Target, a DUF1877 family protein from Clostridium (possibly one domain of it): MNFYIGNSIEQLNVDDKNVELDDEMMEYLYSIKEKIPFVAFFTIDPYSDMVVEKNEISDIISMCDYVVKKQRLNDYDESEDIILAIRELNSLCQNALKQSKKIIVIGD
Starting binder, a nanobody: QVQLQESGGGLVQAGGSLRLSCAASGNPLDNLYMGWYRQAPGKEREFVAAIRYSGRTKYADSVKGRFTISRDNAKNTVYLQMNSLKPEDTAVYYCASKRTLYWGQGTQVTVSS

In silico complex, binder last:
Amino acid sequence: MNFYIGNSIEQLNVDDKNVELDDEMMEYLYSIKEKIPFVAFFTIDPYSDMVVEKNEISDIISMCDYVVKKQRLNDYDESEDIILAIRELNSLCQNALKQSKKIIVIGD
Amino acid sequence: QVQLQESGGGLVQAGGSLRLSCAASGNPLDNLYMGWYRQAPGKEREFVAAIRYSGRTKYADSVKGRFTISRDNAKNTVYLQMNSLKPEDTAVYYCASKRTLYWGQGTQVTVSS
Repeated sequence: MNFYIGNSIEQLNVDDKNVELDDEMMEYLYSIKEKIPFVAFFTIDPYSDMVVEKNEISDIISMCDYVVKKQRLNDYDESEDIILAIRELNSLCQNALKQSKKIIVIGD
Repeated sequence: QVQLQESGGGLVQAGGSLRLSCAASGNPLDNLYMGWYRQAPGKEREFVAAIRYSGRTKYADSVKGRFTISRDNAKNTVYLQMNSLKPEDTAVYYCASKRTLYWGQGTQVTVSS
């Protein structure tokens, strides 16, 4: 699934800066979800489109920070790719708040 | 609506190569995750390969190392390069948008021994 900065799907360009989470990254995050005290990310349906409102963006940032600091990703062959994607998602979310914009999730 | 057009199928000898193309139209946001599937006579349709807009790929074990999926995002086109073809690769090959589950009409690939 792909994460974009924006207020509506109709205003997105596919080539706009975005963060892509693949199947294996999603599977990893869901496998450790019970250890993560931040829930907003896990309410996103990976098979549908969703608008993440500003008040939930801060929870996603907290999840990204938690995962990176705990270094829970070293158990998988793609752990460096997963860390990079989570850092990019964190940066995207912080930039959205700085611009007073939402996050648009385009599902698989 | 997403429209998908496969091309590049044909008859080829075992060990040969073919390149399939899938031209997609409609909203590019519906084409962020594209795939190839195949169906041989009397069998269920099976996954072959998939590619994300970023270029990240996934392959069925039966085709790893022989098939390469790629995409040209400027043309909204996905390719399947099929090398070292075997008679068991004989099937109708379908392009699909994984998000919308729309399928093309398919292109026949026949690999002779």

Residues were numbered sequentially along each chain as shown, not by an antibody scheme. The target site combined two kinds of surface. One was largely hydrophobic, formed by Tyr4, Ile9, Leu12, Val14 and Ile106, with the polar Asn2 beside it. The other was strongly acidic, with Asp15, Glu20, Asp22, Asp23, Asp49 and Asp108. The nanobody met this site with its three binding loops, CDR1, CDR2 and CDR3. Every structure and every verdict below is a prediction model's reading of the interface; nothing was measured at the bench.

The first candidate carried Arg56 to Leu in CDR2. In the starting design, Arg56 lay against target Asp22 and formed salt bridges with Asp22 and Asp81. Carrying this mutation, the complex was predicted to be less stable than the current lead, so the starting design was kept. Leu56 still rested on Asp22, but both salt bridges were gone. A likely reason is that an uncharged, greasy side chain offers little to an acidic neighbor.

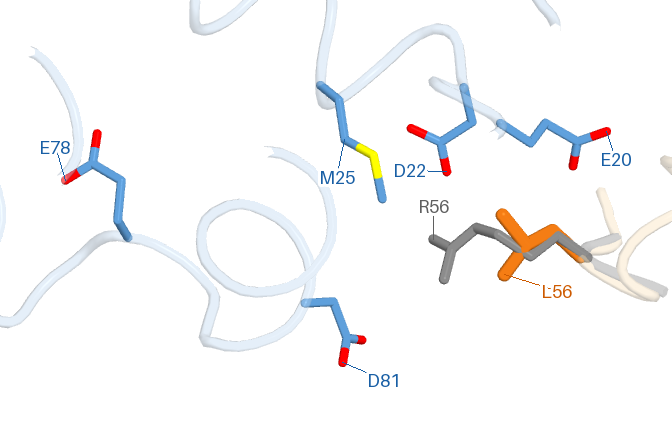
Close-up of Arg56 to Leu, with the old side chain in gray, the new one in orange and target residues including Asp22 and Asp81 in blue. Only one of the repeated predictions is pictured each time, with dashes for its possible hydrogen bonds; the discussion ignores those that don't recur across predictions.

The next candidate carried Lys58 to Arg, also in CDR2, where Lys58 formed a salt bridge with target Asp23. What the mutation produced, where the target was concerned, was tighter predicted binding, and Arg58 entered the current lead. The new side chain itself made only slight contact with Asp23. The larger change was in CDR3: Lys98 now paired with Asp49, a role Arg99 had held, while Arg99 turned to Asp23 and Tyr47. The gain may therefore reflect this rearrangement more than position 58 itself.

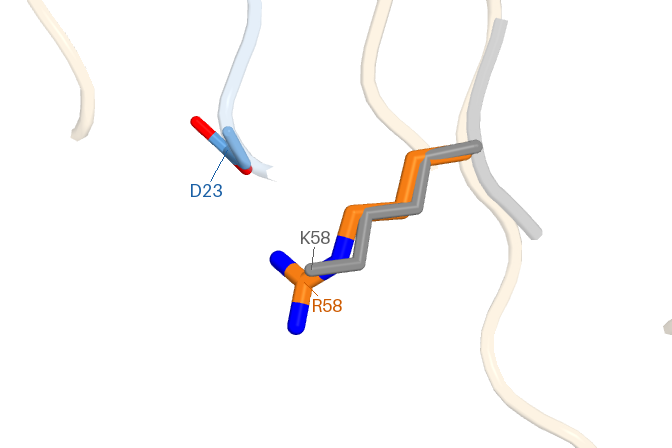
Close-up of Lys58 to Arg beside target Asp23.

Two mutations followed together, Arg52 to Lys in CDR2 and Arg99 to Asp in CDR3. Arg52 packed against Glu20 and Asp22 and formed salt bridges with Asp23 and Asp108; Arg99 formed a salt bridge with Asp23 and lay on Tyr47. With both applied, contact with the target was predicted to weaken greatly, and the lead stood. Lys52 kept only the Asp108 salt bridge, and Asp99 kept only Tyr47. Placing a negative charge near an acidic surface probably hurt, though the two effects cannot be separated.

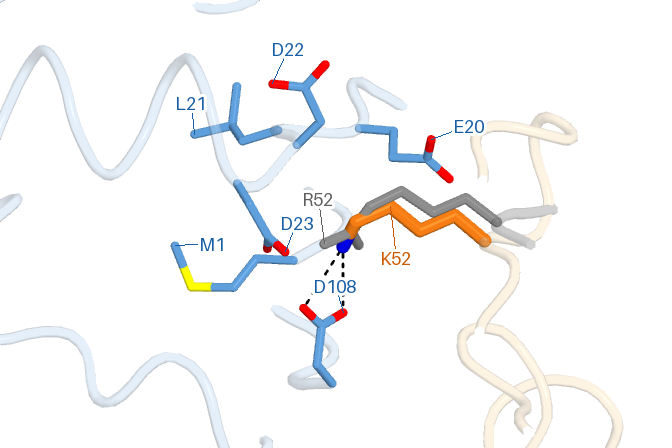
Close-up of Arg52 to Lys, with target residues Glu20, Asp22, Asp23 and Asp108 among those drawn.

Another candidate paired Pro28 to Asn in CDR1 with Tyr53 to Phe in CDR2. Pro28 rested on Val14; Tyr53 packed there too and hydrogen-bonded to Asp15. Set against this pair, the current lead was predicted to be the better binder of the target, and it was retained. Asn28 and Phe53 both still touched Val14, but the hydrogen bond to Asp15 was lost. That loss, which follows from Phe lacking a hydroxyl, is a plausible contributor, although Asn28 may also have mattered.

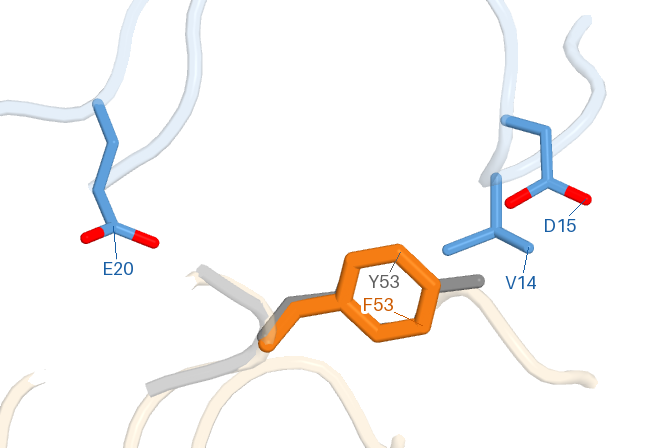
Close-up of Tyr53 to Phe, with target residues Val14, Asp15 and Glu20.

Three mutations were then combined: Tyr33 to Val in CDR1, Arg52 to Gly in CDR2 and Lys98 to Asn in CDR3. Tyr33 hydrogen-bonded to Asp23 and packed on Asp108. Arg52 held its acidic partners as before, and Lys98 bridged to Asp49, hydrogen-bonded to the backbone of Gly107 and lay on Asp108. Carrying all three, the complex was predicted to be far less stable than the current lead, which was unchanged. The model could not place the variant reliably, so there were no new contacts to interpret. The removal of two positive charges facing an acidic surface probably contributed.

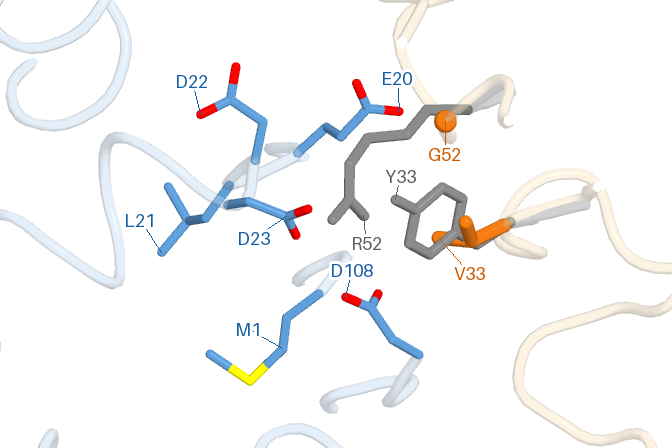
Close-up of Arg52 to Gly and Tyr33 to Val, with the variant laid onto the earlier design's pose near target residues Glu20, Asp22, Asp23 and Asp108.

The next pair sat side by side in CDR2: Tyr53 to Val and Ser54 to Pro. Tyr53 contacted Val14 and Asp15, while Ser54 hydrogen-bonded to Glu20 through both its side chain and its backbone. What the pair produced, where the target was concerned, was much weaker predicted binding, and the lead was kept. Again the model settled on no dependable arrangement. Neither Val nor Pro has a side chain able to hydrogen-bond, which may explain part of the loss.

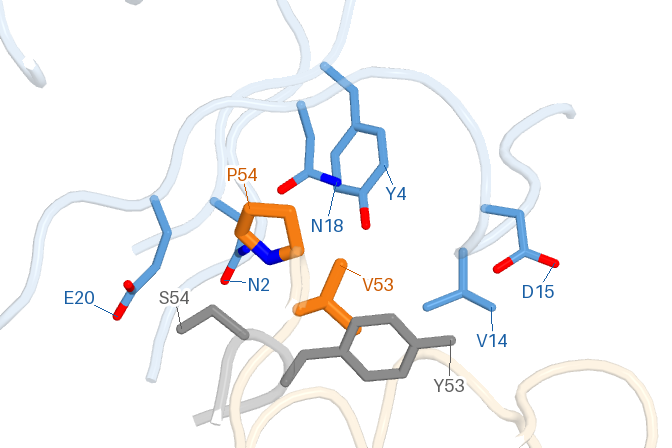
Close-up of Tyr53 to Val and Ser54 to Pro, with target residues Val14, Asp15 and Glu20 among those drawn.

A further triple joined Asn31 to Leu in CDR1, Tyr53 to Arg in CDR2 and Lys98 to Arg in CDR3. Asn31 had no lasting contact with the target; Tyr53 touched Val14 and Asp15, and Lys98 served Asp49, Gly107 and Asp108. With the three applied, contact with the target was predicted to strengthen, and all three were carried forward. Arg53 stayed on Val14 and exchanged the hydrogen bond to Asp15 for a salt bridge. Arg98 repeated the contacts of Lys98, and Leu31 still touched nothing steadily. The added positive charge near Asp15 may have helped, but the gain could not be assigned to one mutation.

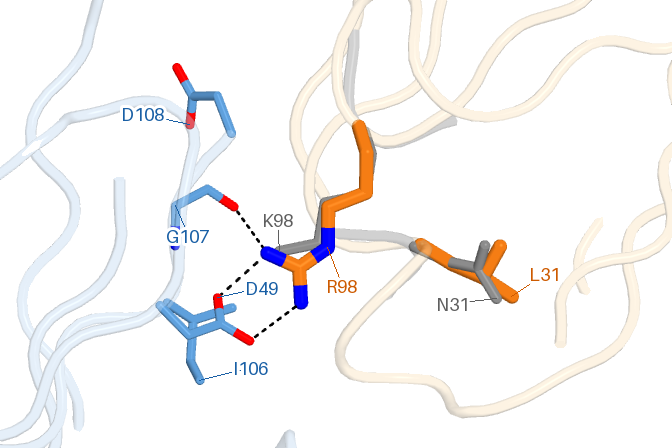
Close-up of Lys98 to Arg and Asn31 to Leu, with target residues Asp49, Ile106, Gly107 and Asp108.

Arg56 was then revisited as Arg56 to Tyr. In the lead it packed on Asp22 and formed a salt bridge with it. Compared with this mutation, the current lead was again the better predicted binder, and Arg56 stayed. Tyr56 lay on Asp22 but formed no salt bridge or hydrogen bond there. As with Leu, contact without a polar or charged link appeared insufficient.

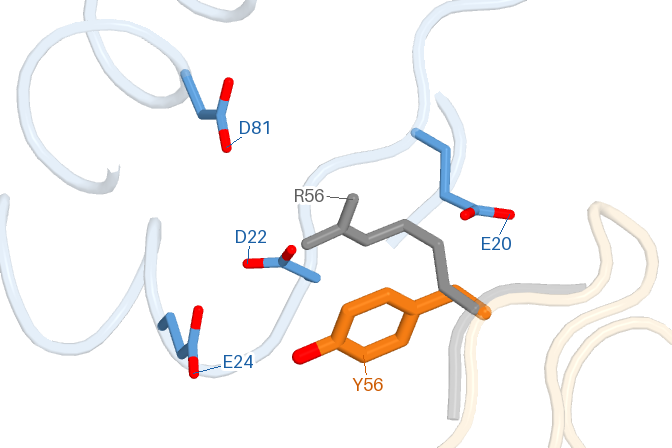
Close-up of Arg56 to Tyr, with target residues Glu20, Asp22, Glu24 and Asp81.

Two CDR1 mutations came next, Leu29 to Phe and Leu32 to Ser. Leu29 packed on Tyr4, Leu12, Val14 and Ile106, and Leu32 on Asn2, Val14 and Ile106. Carrying both, the complex was predicted to be far less stable than the current lead, which did not change. No trustworthy arrangement emerged. Replacing Leu32 with a small polar residue probably cost hydrophobic contact, but the part played by Phe29 remained unclear.

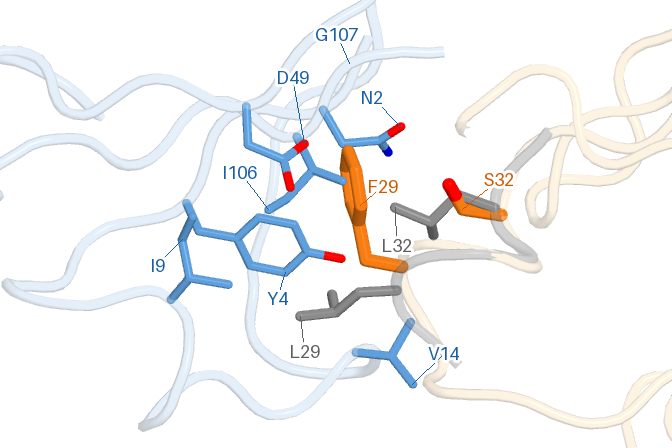
Close-up of Leu29 to Phe and Leu32 to Ser, with the variant laid onto the earlier design's pose near target residues Tyr4, Val14 and Ile106.

The following candidate combined Tyr33 to Trp in CDR1 with Arg58 to Lys in CDR2, the latter restoring the starting residue. Tyr33 hydrogen-bonded to Asp23 and packed on Asp108; Arg58 by now packed on Asp23 and bridged to it. What the pair produced, where the target was concerned, was tighter predicted binding, and both mutations joined the lead. Trp33 kept Asp108 but gave up the hydrogen bond, while Lys58 matched the contacts of Arg58. These contacts do not explain the gain; the larger aromatic surface of Trp is one possibility.

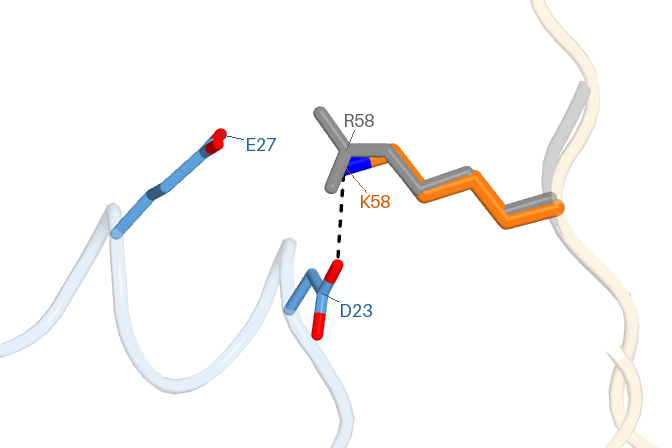
Close-up of Arg58 to Lys, with target residues Asp23 and Glu27.

Three loops were changed at once by Pro28 to Leu, Ser54 to Trp and Arg98 to Asn. Pro28 touched Val14, Ser54 hydrogen-bonded to Glu20, and Arg98 held Asp49, Gly107 and Asp108. With these applied, contact with the target was predicted to weaken greatly, and the lead remained. The binder shifted on the target. Leu28 kept Val14, Trp54 moved onto Asn2, Val14 and Asn18, and Asn98 lost all steady contact. Loss of the positive charge opposite Asp49 and the bulk of Trp54 are both plausible causes.

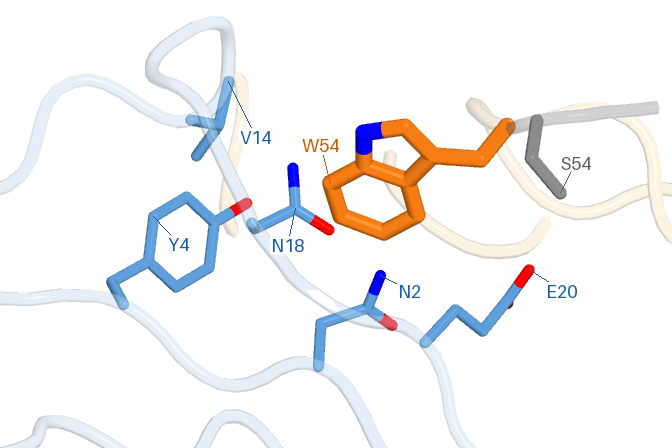
Close-up of Ser54 to Trp, with target residues Asn2, Val14, Asn18 and Glu20 among those drawn.

Arg99 to His was tried alone in CDR3. Arg99 formed salt bridges with Asp23 and Asp108 and packed on Tyr47 and Asp108. By prediction, this mutation about matched the current lead as a binder of the target, and Arg99 was retained. His99 kept the packing on Tyr47 and Asp108 without the salt bridges. The retained packing may have compensated for them.

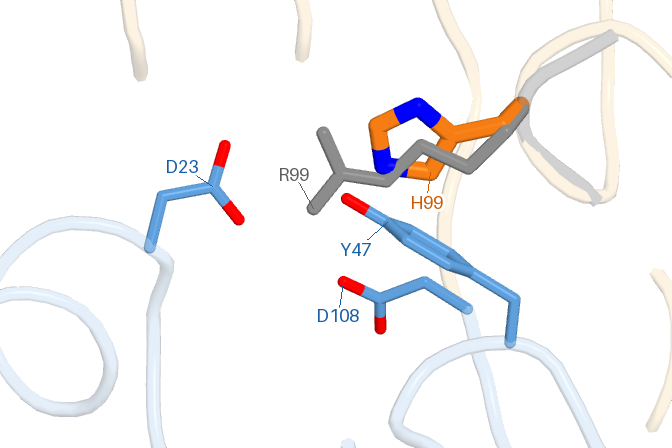
Close-up of Arg99 to His, with target residues Asp23, Tyr47 and Asp108.

Leu29 to Phe then returned, this time with Arg52 to Asn. Leu29 sat in its hydrophobic patch, and Arg52 packed on Glu20 and Asp22 with salt bridges to Asp23 and Asp108. Carrying both, the complex was predicted to be far less stable than the current lead, which stood. Phe29 kept every contact and added Ile9, whereas Asn52 made only a hydrogen bond to Glu20. Trp33 also left Asp108 for Glu20. The lost charge at position 52 is the likelier cause, but Phe29 was not tested alone.

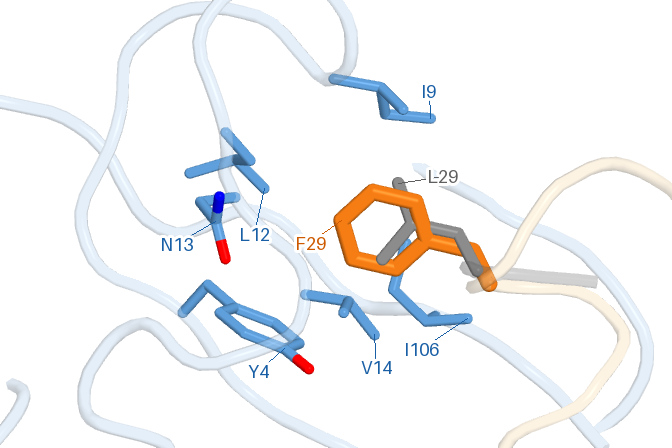
Close-up of Leu29 to Phe, with target residues Tyr4, Ile9, Leu12, Val14 and Ile106 among those drawn.

Another triple comprised Pro28 to Ile, Leu32 to Arg and Lys58 to Thr. Pro28 touched Val14, Leu32 packed on Asn2, Val14 and Ile106, and Lys58 packed on and bridged to Asp23. What the three produced, where the target was concerned, was much weaker predicted binding, and none was kept. Ile28 held Val14, and Arg32 even added hydrogen bonds to Asn2, Tyr4 and the backbone of Val14, but Thr58 hardly reached Asp23. Burying a charge among hydrophobic residues and losing one beside Asp23 may both have counted.

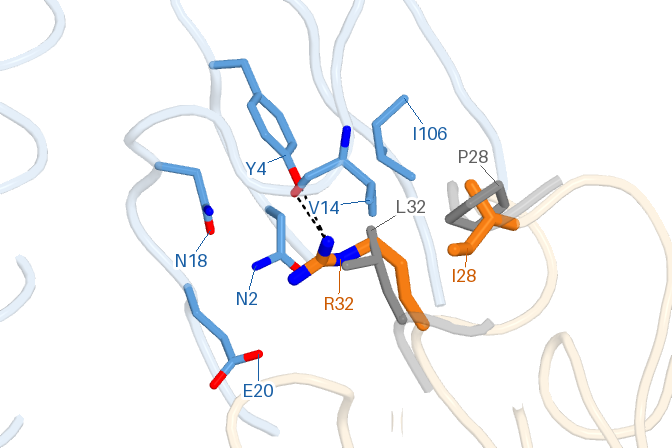
Close-up of Leu32 to Arg and Pro28 to Ile, with target residues Asn2, Tyr4, Val14 and Ile106 among those drawn.

Leu29 to Met changed the same hydrophobic CDR1 position by itself, where Leu29 lay on Tyr4, Leu12, Val14 and Ile106. With it applied, contact with the target was predicted to persist about unchanged, and Leu29 stayed. Met29 kept the first three residues and traded Ile106 for Asn13. Both side chains are hydrophobic and similar in size, which fits the result.

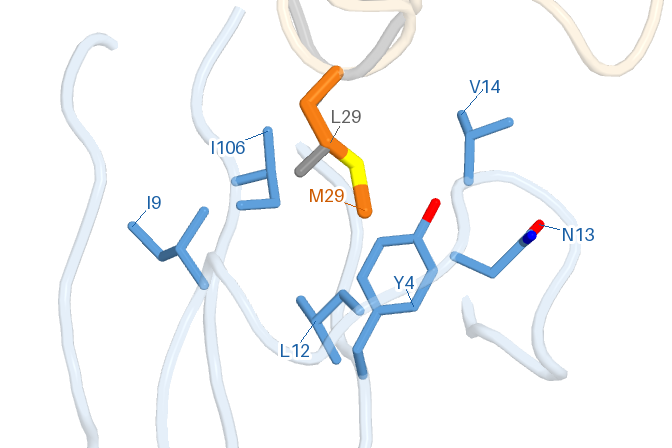
Close-up of Leu29 to Met, with target residues Tyr4, Leu12, Asn13, Val14 and Ile106 among those drawn.

Arg53 to Tyr reversed one earlier change in CDR2. Arg53 packed on Val14 and bridged to Asp15. By prediction, the mutation roughly matched the current lead as a binder of the target, and Arg53 was kept. Tyr53 packed on both residues and hydrogen-bonded to Asp15, so either side chain apparently satisfied this spot.

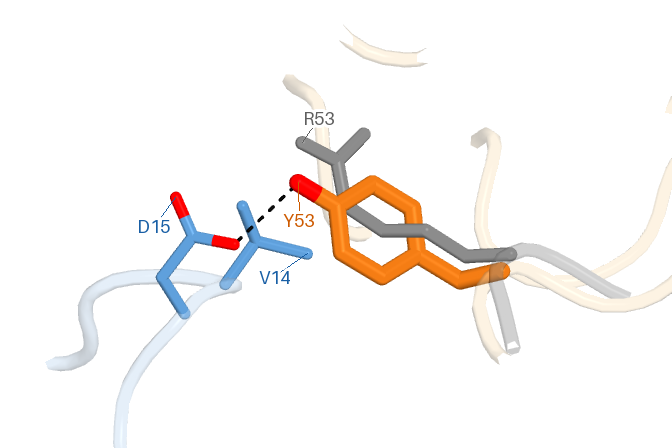
Close-up of Arg53 to Tyr, with target residues Val14 and Asp15.

Arg56 to Asn altered CDR2 once more. Arg56 now bridged to both Glu20 and Asp22 and packed on the latter. Carrying Asn56, the complex was predicted to be about as stable as the current lead, and Arg56 remained. Asn56 formed a hydrogen bond to Asp22, which may have stood in for the lost charge pairing where Leu and Tyr had not.

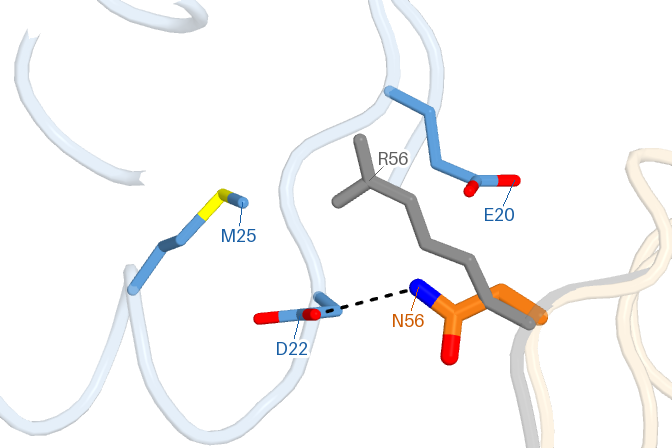
Close-up of Arg56 to Asn, with target residues Glu20, Asp22 and Met25.

The best design overall was therefore the lead that included Trp33 and Lys58. It differed from the start by Asn31 to Leu, Tyr33 to Trp, Tyr53 to Arg and Lys98 to Arg, and was predicted to bind far more strongly.

Final design: QVQLQESGGGLVQAGGSLRLSCAASGNPLDLLWMGWYRQAPGKEREFVAAIRRSGRTKYADSVKGRFTISRDNAKNTVYLQMNSLKPEDTAVYYCASRRTLYWGQGTQVTVSS

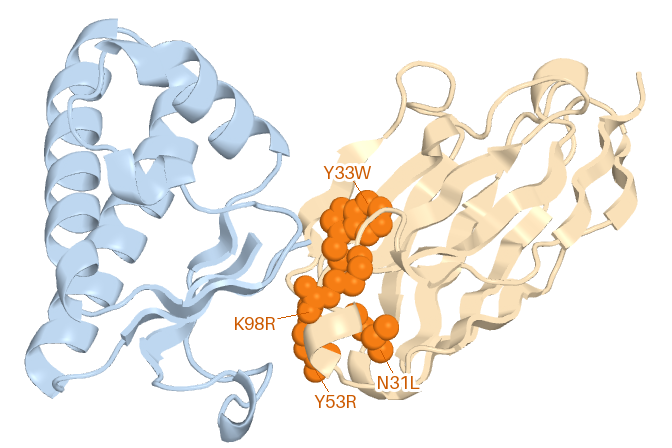
The whole final complex, with the target in pale blue, the binder in pale orange and the side chains that differ from the start as orange spheres.

Taken together, the predictions favored a binder that matched both halves of the site. In CDR1, positions 29 and 32 faced the hydrophobic patch. Leu or Met served at 29; Phe appeared only in failing combinations and remains unresolved. Leu was the best-supported choice at 32, since Ser and Arg both appeared in large losses, though never alone. Position 33 favored an aromatic residue, Tyr or Trp.

Facing the acids, Arg52 looked important: Lys, Gly and Asn all came with large losses, but always alongside other mutations. Position 98 favored Lys or Arg opposite Asp49, with the same caveat about Asn. Position 58 accepted either Lys or Arg near Asp23, and position 56 needed a charged or hydrogen-bonding partner for Asp22, with Arg and Asn equivalent and Leu and Tyr worse. Arg or Tyr suited position 53, where both reached Asp15, and Arg or His suited position 99.

The predictions advised against adding negative charge near these acids and against stripping away several positive charges at once. They also favored leaving Ser54 and Pro28 alone, more tentatively, because their replacements were tested only in combinations.